# Mutational analysis of a minibinder against an isochorismatase-like domain-containing protein

Target, isochorismatase-like domain-containing protein: MRKNTYSAFRNTRLEEQLREMGVEEVIVTGVMTNLCCETTAREAFIRGFRVFSSTDALATSDLELHEATLKNLAYGFAYFVDCKRLREGLFGNQRKKIEIALV

Starting minibinder, 92 residues: DPAERLLRDLGQRRVAIIFVPDDPPDVPPERLPSALEAAEELAEYFAENGVHIIFWRDRSSGSSRLPVFDDEGRAAFERRRRRVRRAALRSQ

The site centered on a target β-strand running from E25 to T29, with which binder strand 1 paired through backbone hydrogen bonds. On one side, binder helices 1 and 2 met a largely hydrophobic surface that included target I27, F52, L86 and L90. On the other, binder strand 2 lay against target S7, A8, L14 and L18. Target loops around V31 and A59 bordered the site.

All structures and binding effects were predicted computationally, and none was measured. Each mutant was compared with its parent sequence, the best design up to that point.

## 1. A87I

Binder A87, in helix 3, had no stable contact with the target. Predicted affinity was essentially unchanged with isoleucine, and the mutation was not kept. The larger side chain found no steady partner either, probably because it lay too far from the interface.

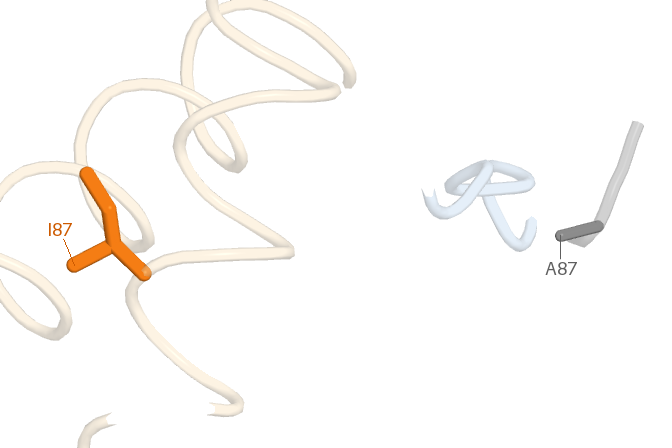
A87I, with the old binder laid onto the new pose and no target residue near enough to draw; close-ups show old side chains in gray, new ones in orange and target residues in blue. Throughout, dashed lines are the polar contacts of just the one model drawn; the discussion ignores those that don't recur across predictions.

## 2. D26E/L66V

Both mutations fell in binder loops, where D26 rested against target M32 and L66 had no persistent target contact. The mutant came out behind in the prediction and was dropped. It could not be placed reliably on the target, so contacts did not reveal which change was responsible.

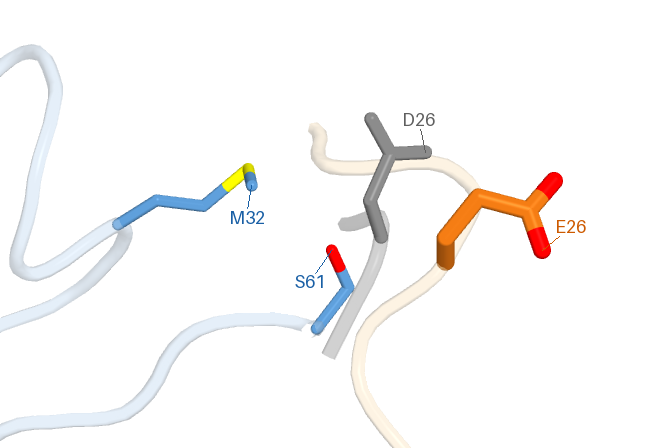
D26E with target M32 and S61.

## 3. P2H/V15I

Binder P2, in helix 1, lay against target F52 and Y79, while V15 in strand 1 touched target I27. Computed binding went down, and the starting design remained the parent sequence. No dependable binding mode emerged. Losing proline's fit against aromatic rings or crowding the paired strands could each have contributed.

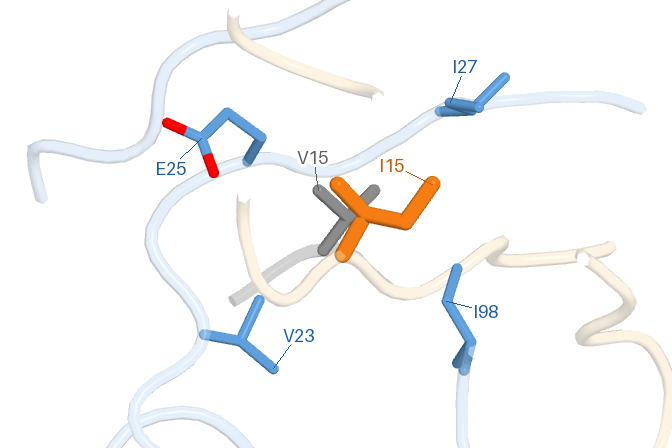
V15I with target V23, E25, I27 and I98.

## 4. L6F

In binder helix 1, L6 contacted target E25, I27 and F52. The modelled interface improved with phenylalanine, and L6F entered the parent sequence.

The ring kept the same partners, but the binder shifted. Its L7 now reached target V81 and R85, and its L10 reached target L86. Close approaches between like charges also disappeared, separating binder R5 from target R50 and binder D9 from target E24 and E25. The larger aromatic side chain probably reseated the helix, giving its neighbors better packing and less repulsion.

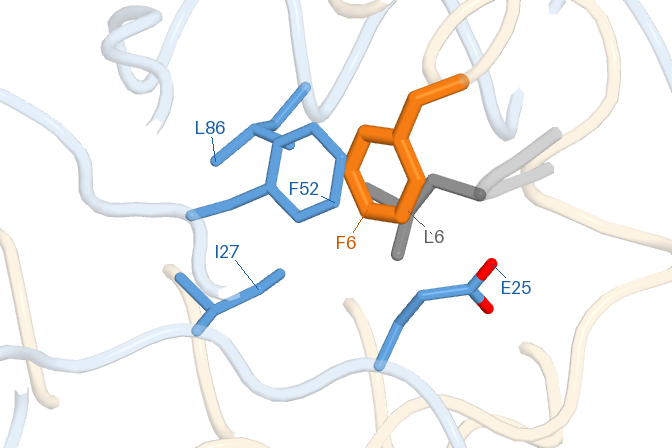
L6F with target E25, I27, F52 and L86.

## 5. W56N

Binder W56, in strand 2, rested on target A8. Predicted affinity fell with asparagine, so tryptophan was retained. N56 still touched target A8, but the binder moved, bringing its A38 against target A57 and parting its H52 from target M21. A small polar amide probably could not replace the broad packing surface of the indole ring.

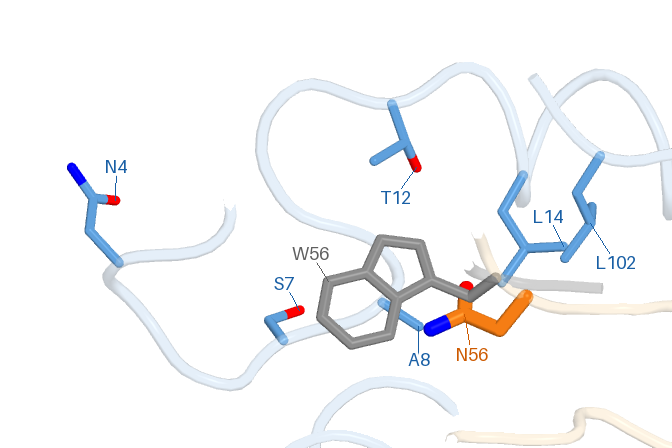
W56N with target N4, S7, A8, T12, L14 and L102.

## 6. I17A/F19V

These mutations shortened two side chains in binder strand 1: I17, which contacted target I27, and F19, which covered target G30. The modelled interface deteriorated, and neither was kept. A17 only grazed target I27, and V19 scarcely reached target T29. Lost hydrophobic packing beside the paired strands was the likely cause, although the two effects were not separated.

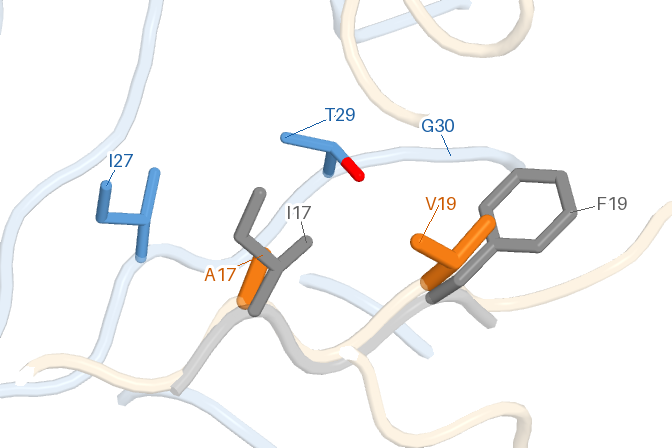
I17A/F19V with target I27, T29 and G30.

## 7. L10Y/R81Y

Binder L10, in helix 1, sat against target L86 and L90, whereas R81 in helix 3 made no lasting target contact. This mutant was predicted to bind far more weakly and was discarded. Its placement on the target was uncertain. A bulky tyrosine may have fitted poorly against the target leucines, but an effect of R81Y could not be excluded.

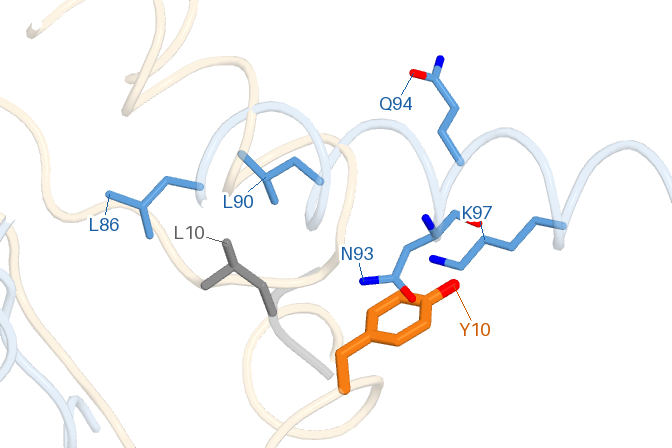
L10Y, laid onto the earlier design's pose, with target L86, L90, N93, Q94 and K97.

## 8. I18M

Binder I18, in strand 1, nestled among target F9, L14, V26 and T40 while its backbone hydrogen-bonded to target I27 and T29. With methionine, computed binding went down, and isoleucine stayed.

M18 preserved the hydrogen bonds but exchanged target F9 for V28. The binder also shifted, and its L36 lost contact with target V31. The branched isoleucine probably filled this pocket better than a longer, more flexible chain.

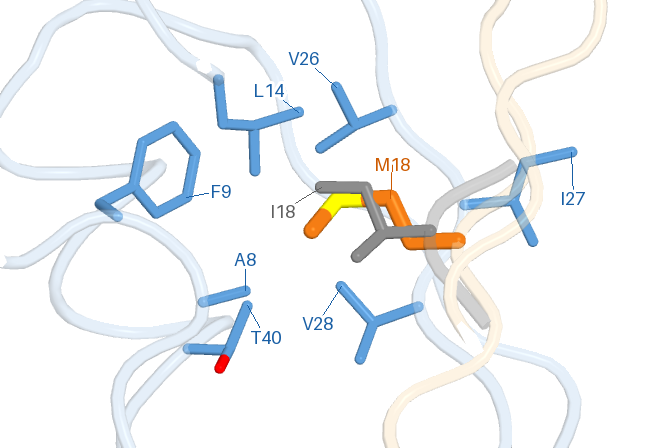
I18M with target A8, F9, L14, V26, I27, V28 and T40.

## 9. R13Y/L42T

Binder loop residue R13 formed a salt bridge with target E25, though it also lay near the like-charged target R50. Binder L42, in helix 2, contacted target C83 and L86. Predicted affinity fell sharply, and the pair was rejected. The complex was too uncertain to assign contacts; removing the salt bridge and putting a short polar residue on a hydrophobic patch were both plausible costs.

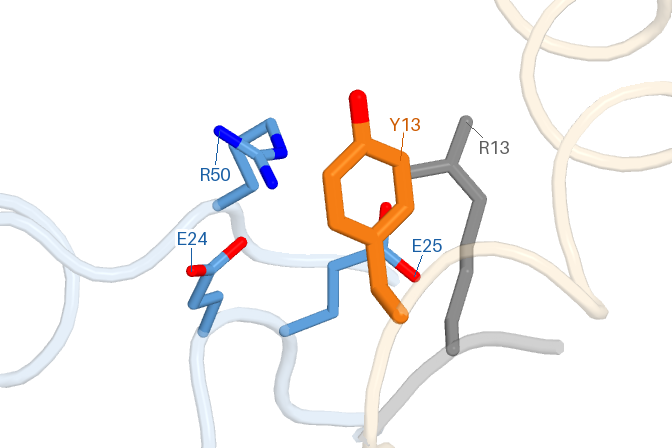
R13Y with target E24, E25 and R50.

## 10. L10M

Here binder L10, the partner of target L86 and L90, was mutated alone. The mutant came out far behind in the prediction, leaving the parent sequence unchanged. No well-defined bound arrangement was obtained. Because methionine is also nonpolar, the result suggested that leucine's branched shape mattered as well as its hydrophobicity.

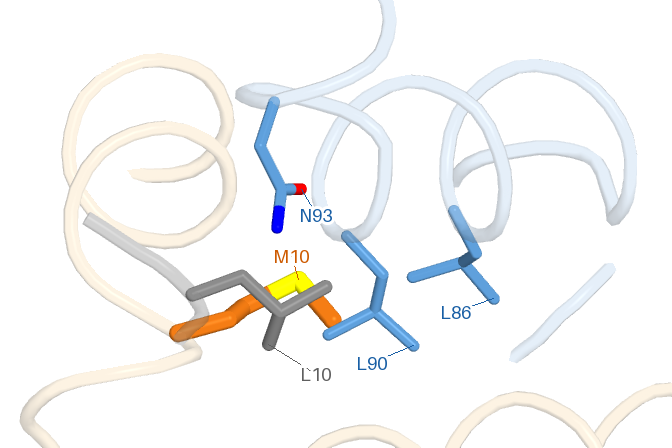
L10M with target L86, L90 and N93.

## 11. F19R

The ring of binder F19, in strand 1, lay over target G30. Arginine was predicted to weaken binding and was not adopted. R19 only brushed target T29, and the binder shifted, bringing its V20 to target T40 and its D22 to target V31. Glycine leaves the backbone exposed, and a flat ring probably covered it better than a flexible, charged chain.

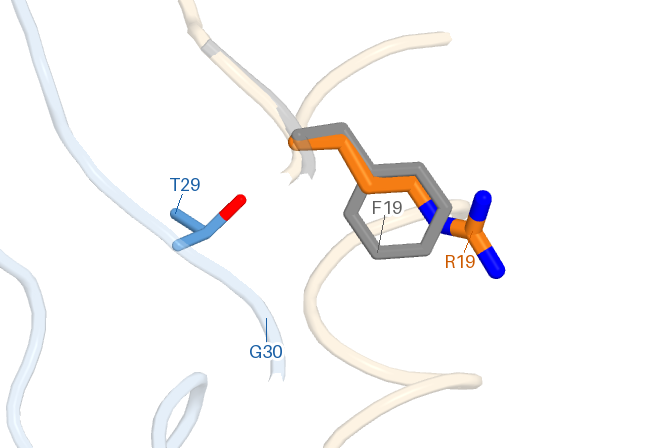
F19R with target T29 and G30.

## 12. V15H

In the parent sequence, V15 of binder strand 1 touched target E25 and I27. The modelled interface deteriorated with histidine, so valine remained. H15 hydrogen-bonded to target E25 but lost target I27, and binder R13 lost its salt bridge to E25. The new polar contact apparently did not repay the packing and charge pairing it displaced.

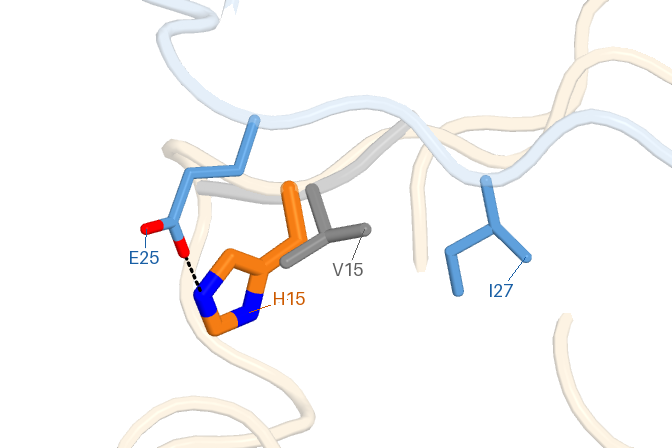
V15H with target E25 and I27.

## 13. P21L/L32F

Binder P21, at the end of strand 1, made marginal contact with target V31, and L32 in helix 2 lay against target V31 and A59. Predicted affinity rose substantially, and both mutations joined L6F in the parent sequence.

L21 remained marginal, whereas F32 kept leucine's partners and added target M32 and T60. Binder R14 gained backbone hydrogen bonds with target E24 and E25 while losing its bond to target M21. Binder V20 reached target C37, and binder I18 lost a hydrogen bond to target T29. The new ring may have bridged the target loops more fully, and removing proline may have relaxed the strand, but neither mutation was tested alone.

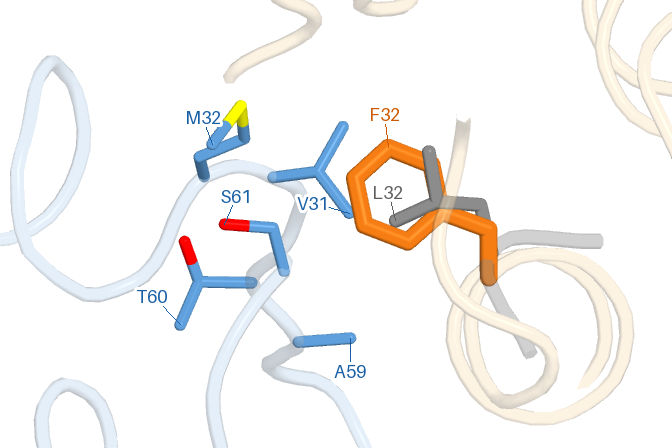
L32F with target V31, M32, A59, T60 and S61.

## 14. W56R

In the updated parent sequence, binder W56 contacted target Y6, S7, A8 and C36. Computed binding went down steeply with arginine, which was not kept. R56 held no steady target contact, and binder P29 came away from target T60 and S61. As with asparagine, loss of the large ring was the likely explanation.

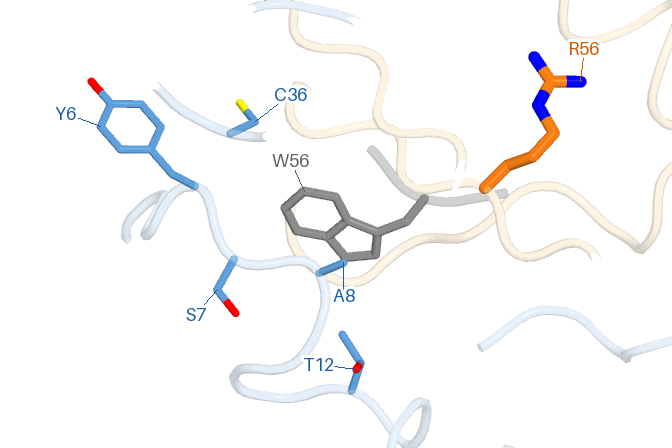
W56R with target Y6, S7, A8, T12 and C36.

## 15. N49H/W56R

Binder N49, in helix 2, touched target L90 and hydrogen-bonded to target Q94, while W56 covered target Y6 to A8 and C36. The double mutant finished far behind in the prediction and was set aside.

H49 kept target L90 but lost Q94. R56 now touched target A8 and hydrogen-bonded to target N4 and the S7 backbone, apparently without making up for the indole. W56R had been very costly alone, so the contribution of N49H remained unclear.

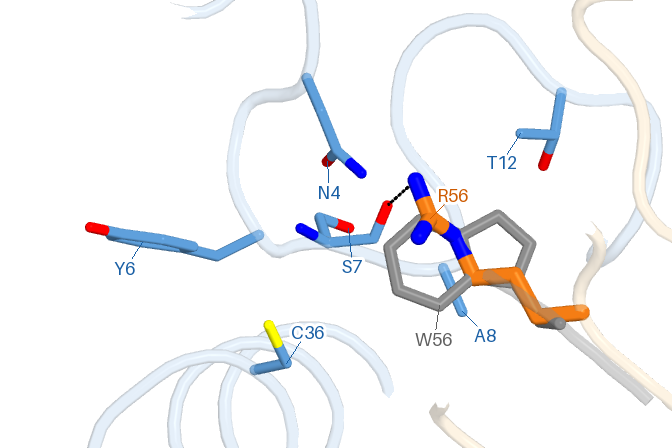
W56R with target N4, Y6, S7, A8, T12 and C36.

## 16. I17A/D23E

Binder I17 leaned on target I27 from strand 1, and loop residue D23 had no regular target partner. The modelled interface deteriorated markedly, and both mutations were dropped. A17 hardly reached target I27, E23 stayed unengaged, and the binder shifted, separating its I18 from target F9 and its F19 from target G30. A gap left by alanine would fit both I17A mutants, although each carried a second change.

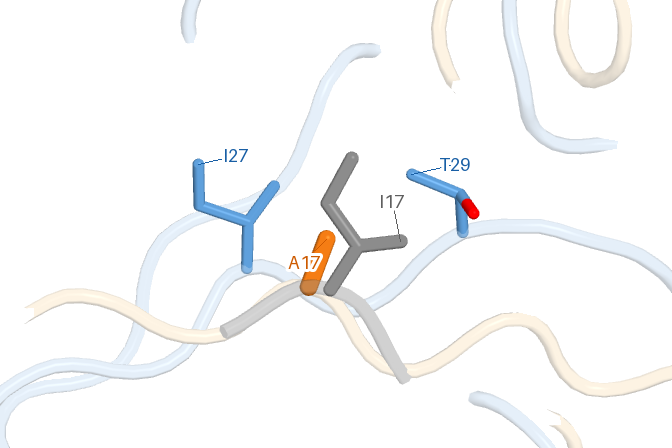
I17A with target I27 and T29.

## 17. F19V/V68L

Binder F19 covered target G30, whereas loop residue V68 had no consistent target contact. Much weaker binding was predicted, and the parent sequence stood. V19 only skimmed target T29, L68 found no partner, and binder I18 lost target F9. The result agreed with a need for the ring at position 19, though V68L may have added to the loss.

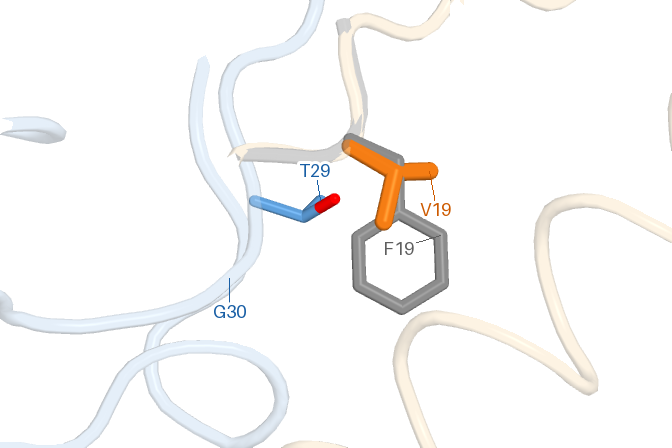
F19V with target T29 and G30.

## 18. L36I

Binder L36, in helix 2, contacted target V31. Predicted affinity fell with its isomer, so leucine was kept. I36 still touched target V31, while contacts were both gained and lost elsewhere, offering no clear explanation. A β-branched side chain may simply have suited the helix less well.

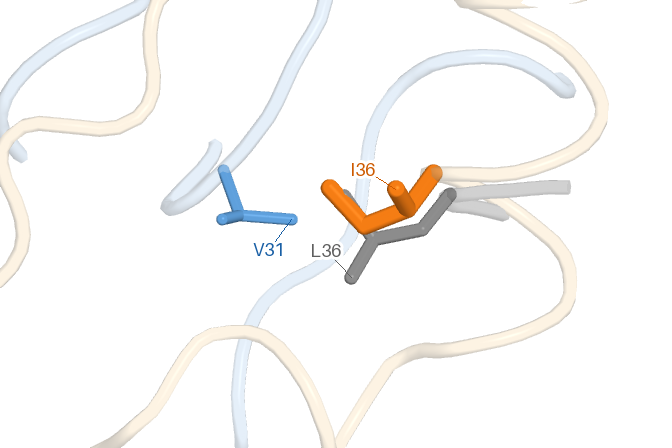
L36I with target V31.

## 19. L10S/F46W

Binder L10 lay against target L86, G89 and L90, and F46 in helix 2 met target I27, L86 and L90. Computed binding went down greatly, and neither mutation was retained. The mutant had no trustworthy position on the target. Serine may have underfilled this shared hydrophobic patch, tryptophan may have crowded it, or both.

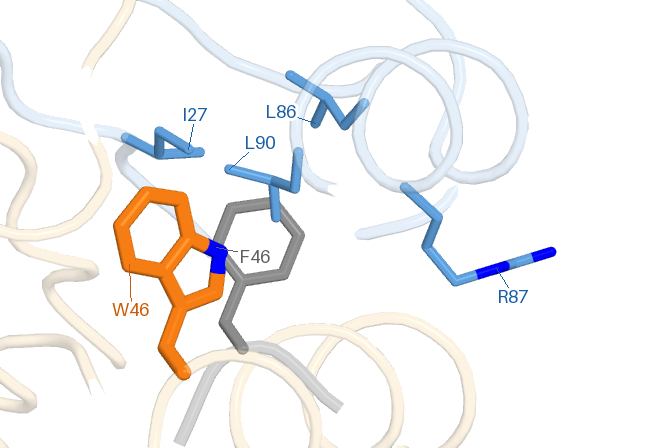
F46W with target I27, L86, R87 and L90.

## Final design and target preferences

The best design was L6F/P21L/L32F, which was predicted to bind far more tightly than the starting minibinder.

Final sequence: DPAERFLRDLGQRRVAIIFVLDDPPDVPPERFPSALEAAEELAEYFAENGVHIIFWRDRSSGSSRLPVFDDEGRAAFERRRRRVRRAALRSQ

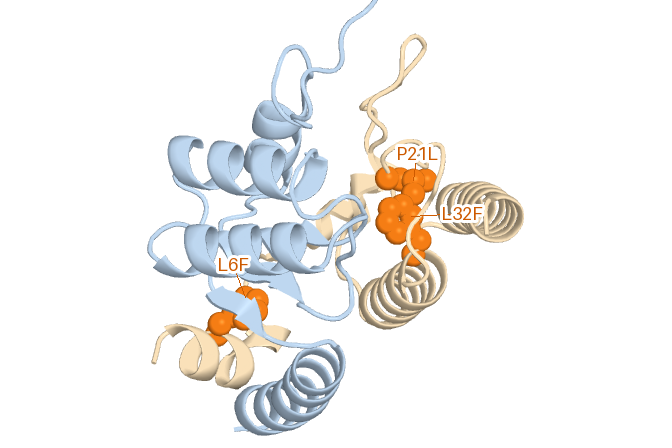
The final complex, with the target in pale blue, the binder in pale orange and side chains that differ from the start as orange spheres.

The predictions favored a binder strand paired with the target backbone from E24 to V31 and flanked by closely fitting nonpolar side chains. Along this strand, they preferred valine at binder position 15 beside target I27, isoleucine at 18 against target F9, V26 and T40, phenylalanine at 19 over target G30, and probably isoleucine at 17.

Around the strand, they favored binder F6 against target I27 and F52, binder L10 against target L86 and L90, binder L36 on target V31, and binder W56 on the target loop from Y6 to A8. Binder L21 and F32 were favored as a pair, with the ring spanning the target loops around M32 and T60. Support for the salt bridge from binder R13 and for the hydrophobic binder residues L42 and F46 came mainly from contacts and double mutants.

The predictions argued against shrinking these packing residues or making them polar or charged, even where new hydrogen bonds formed. Conservative exchanges such as L10M, I18M and L36I also lowered predicted affinity, suggesting that this surface called for side chains matched in shape as well as hydrophobicity.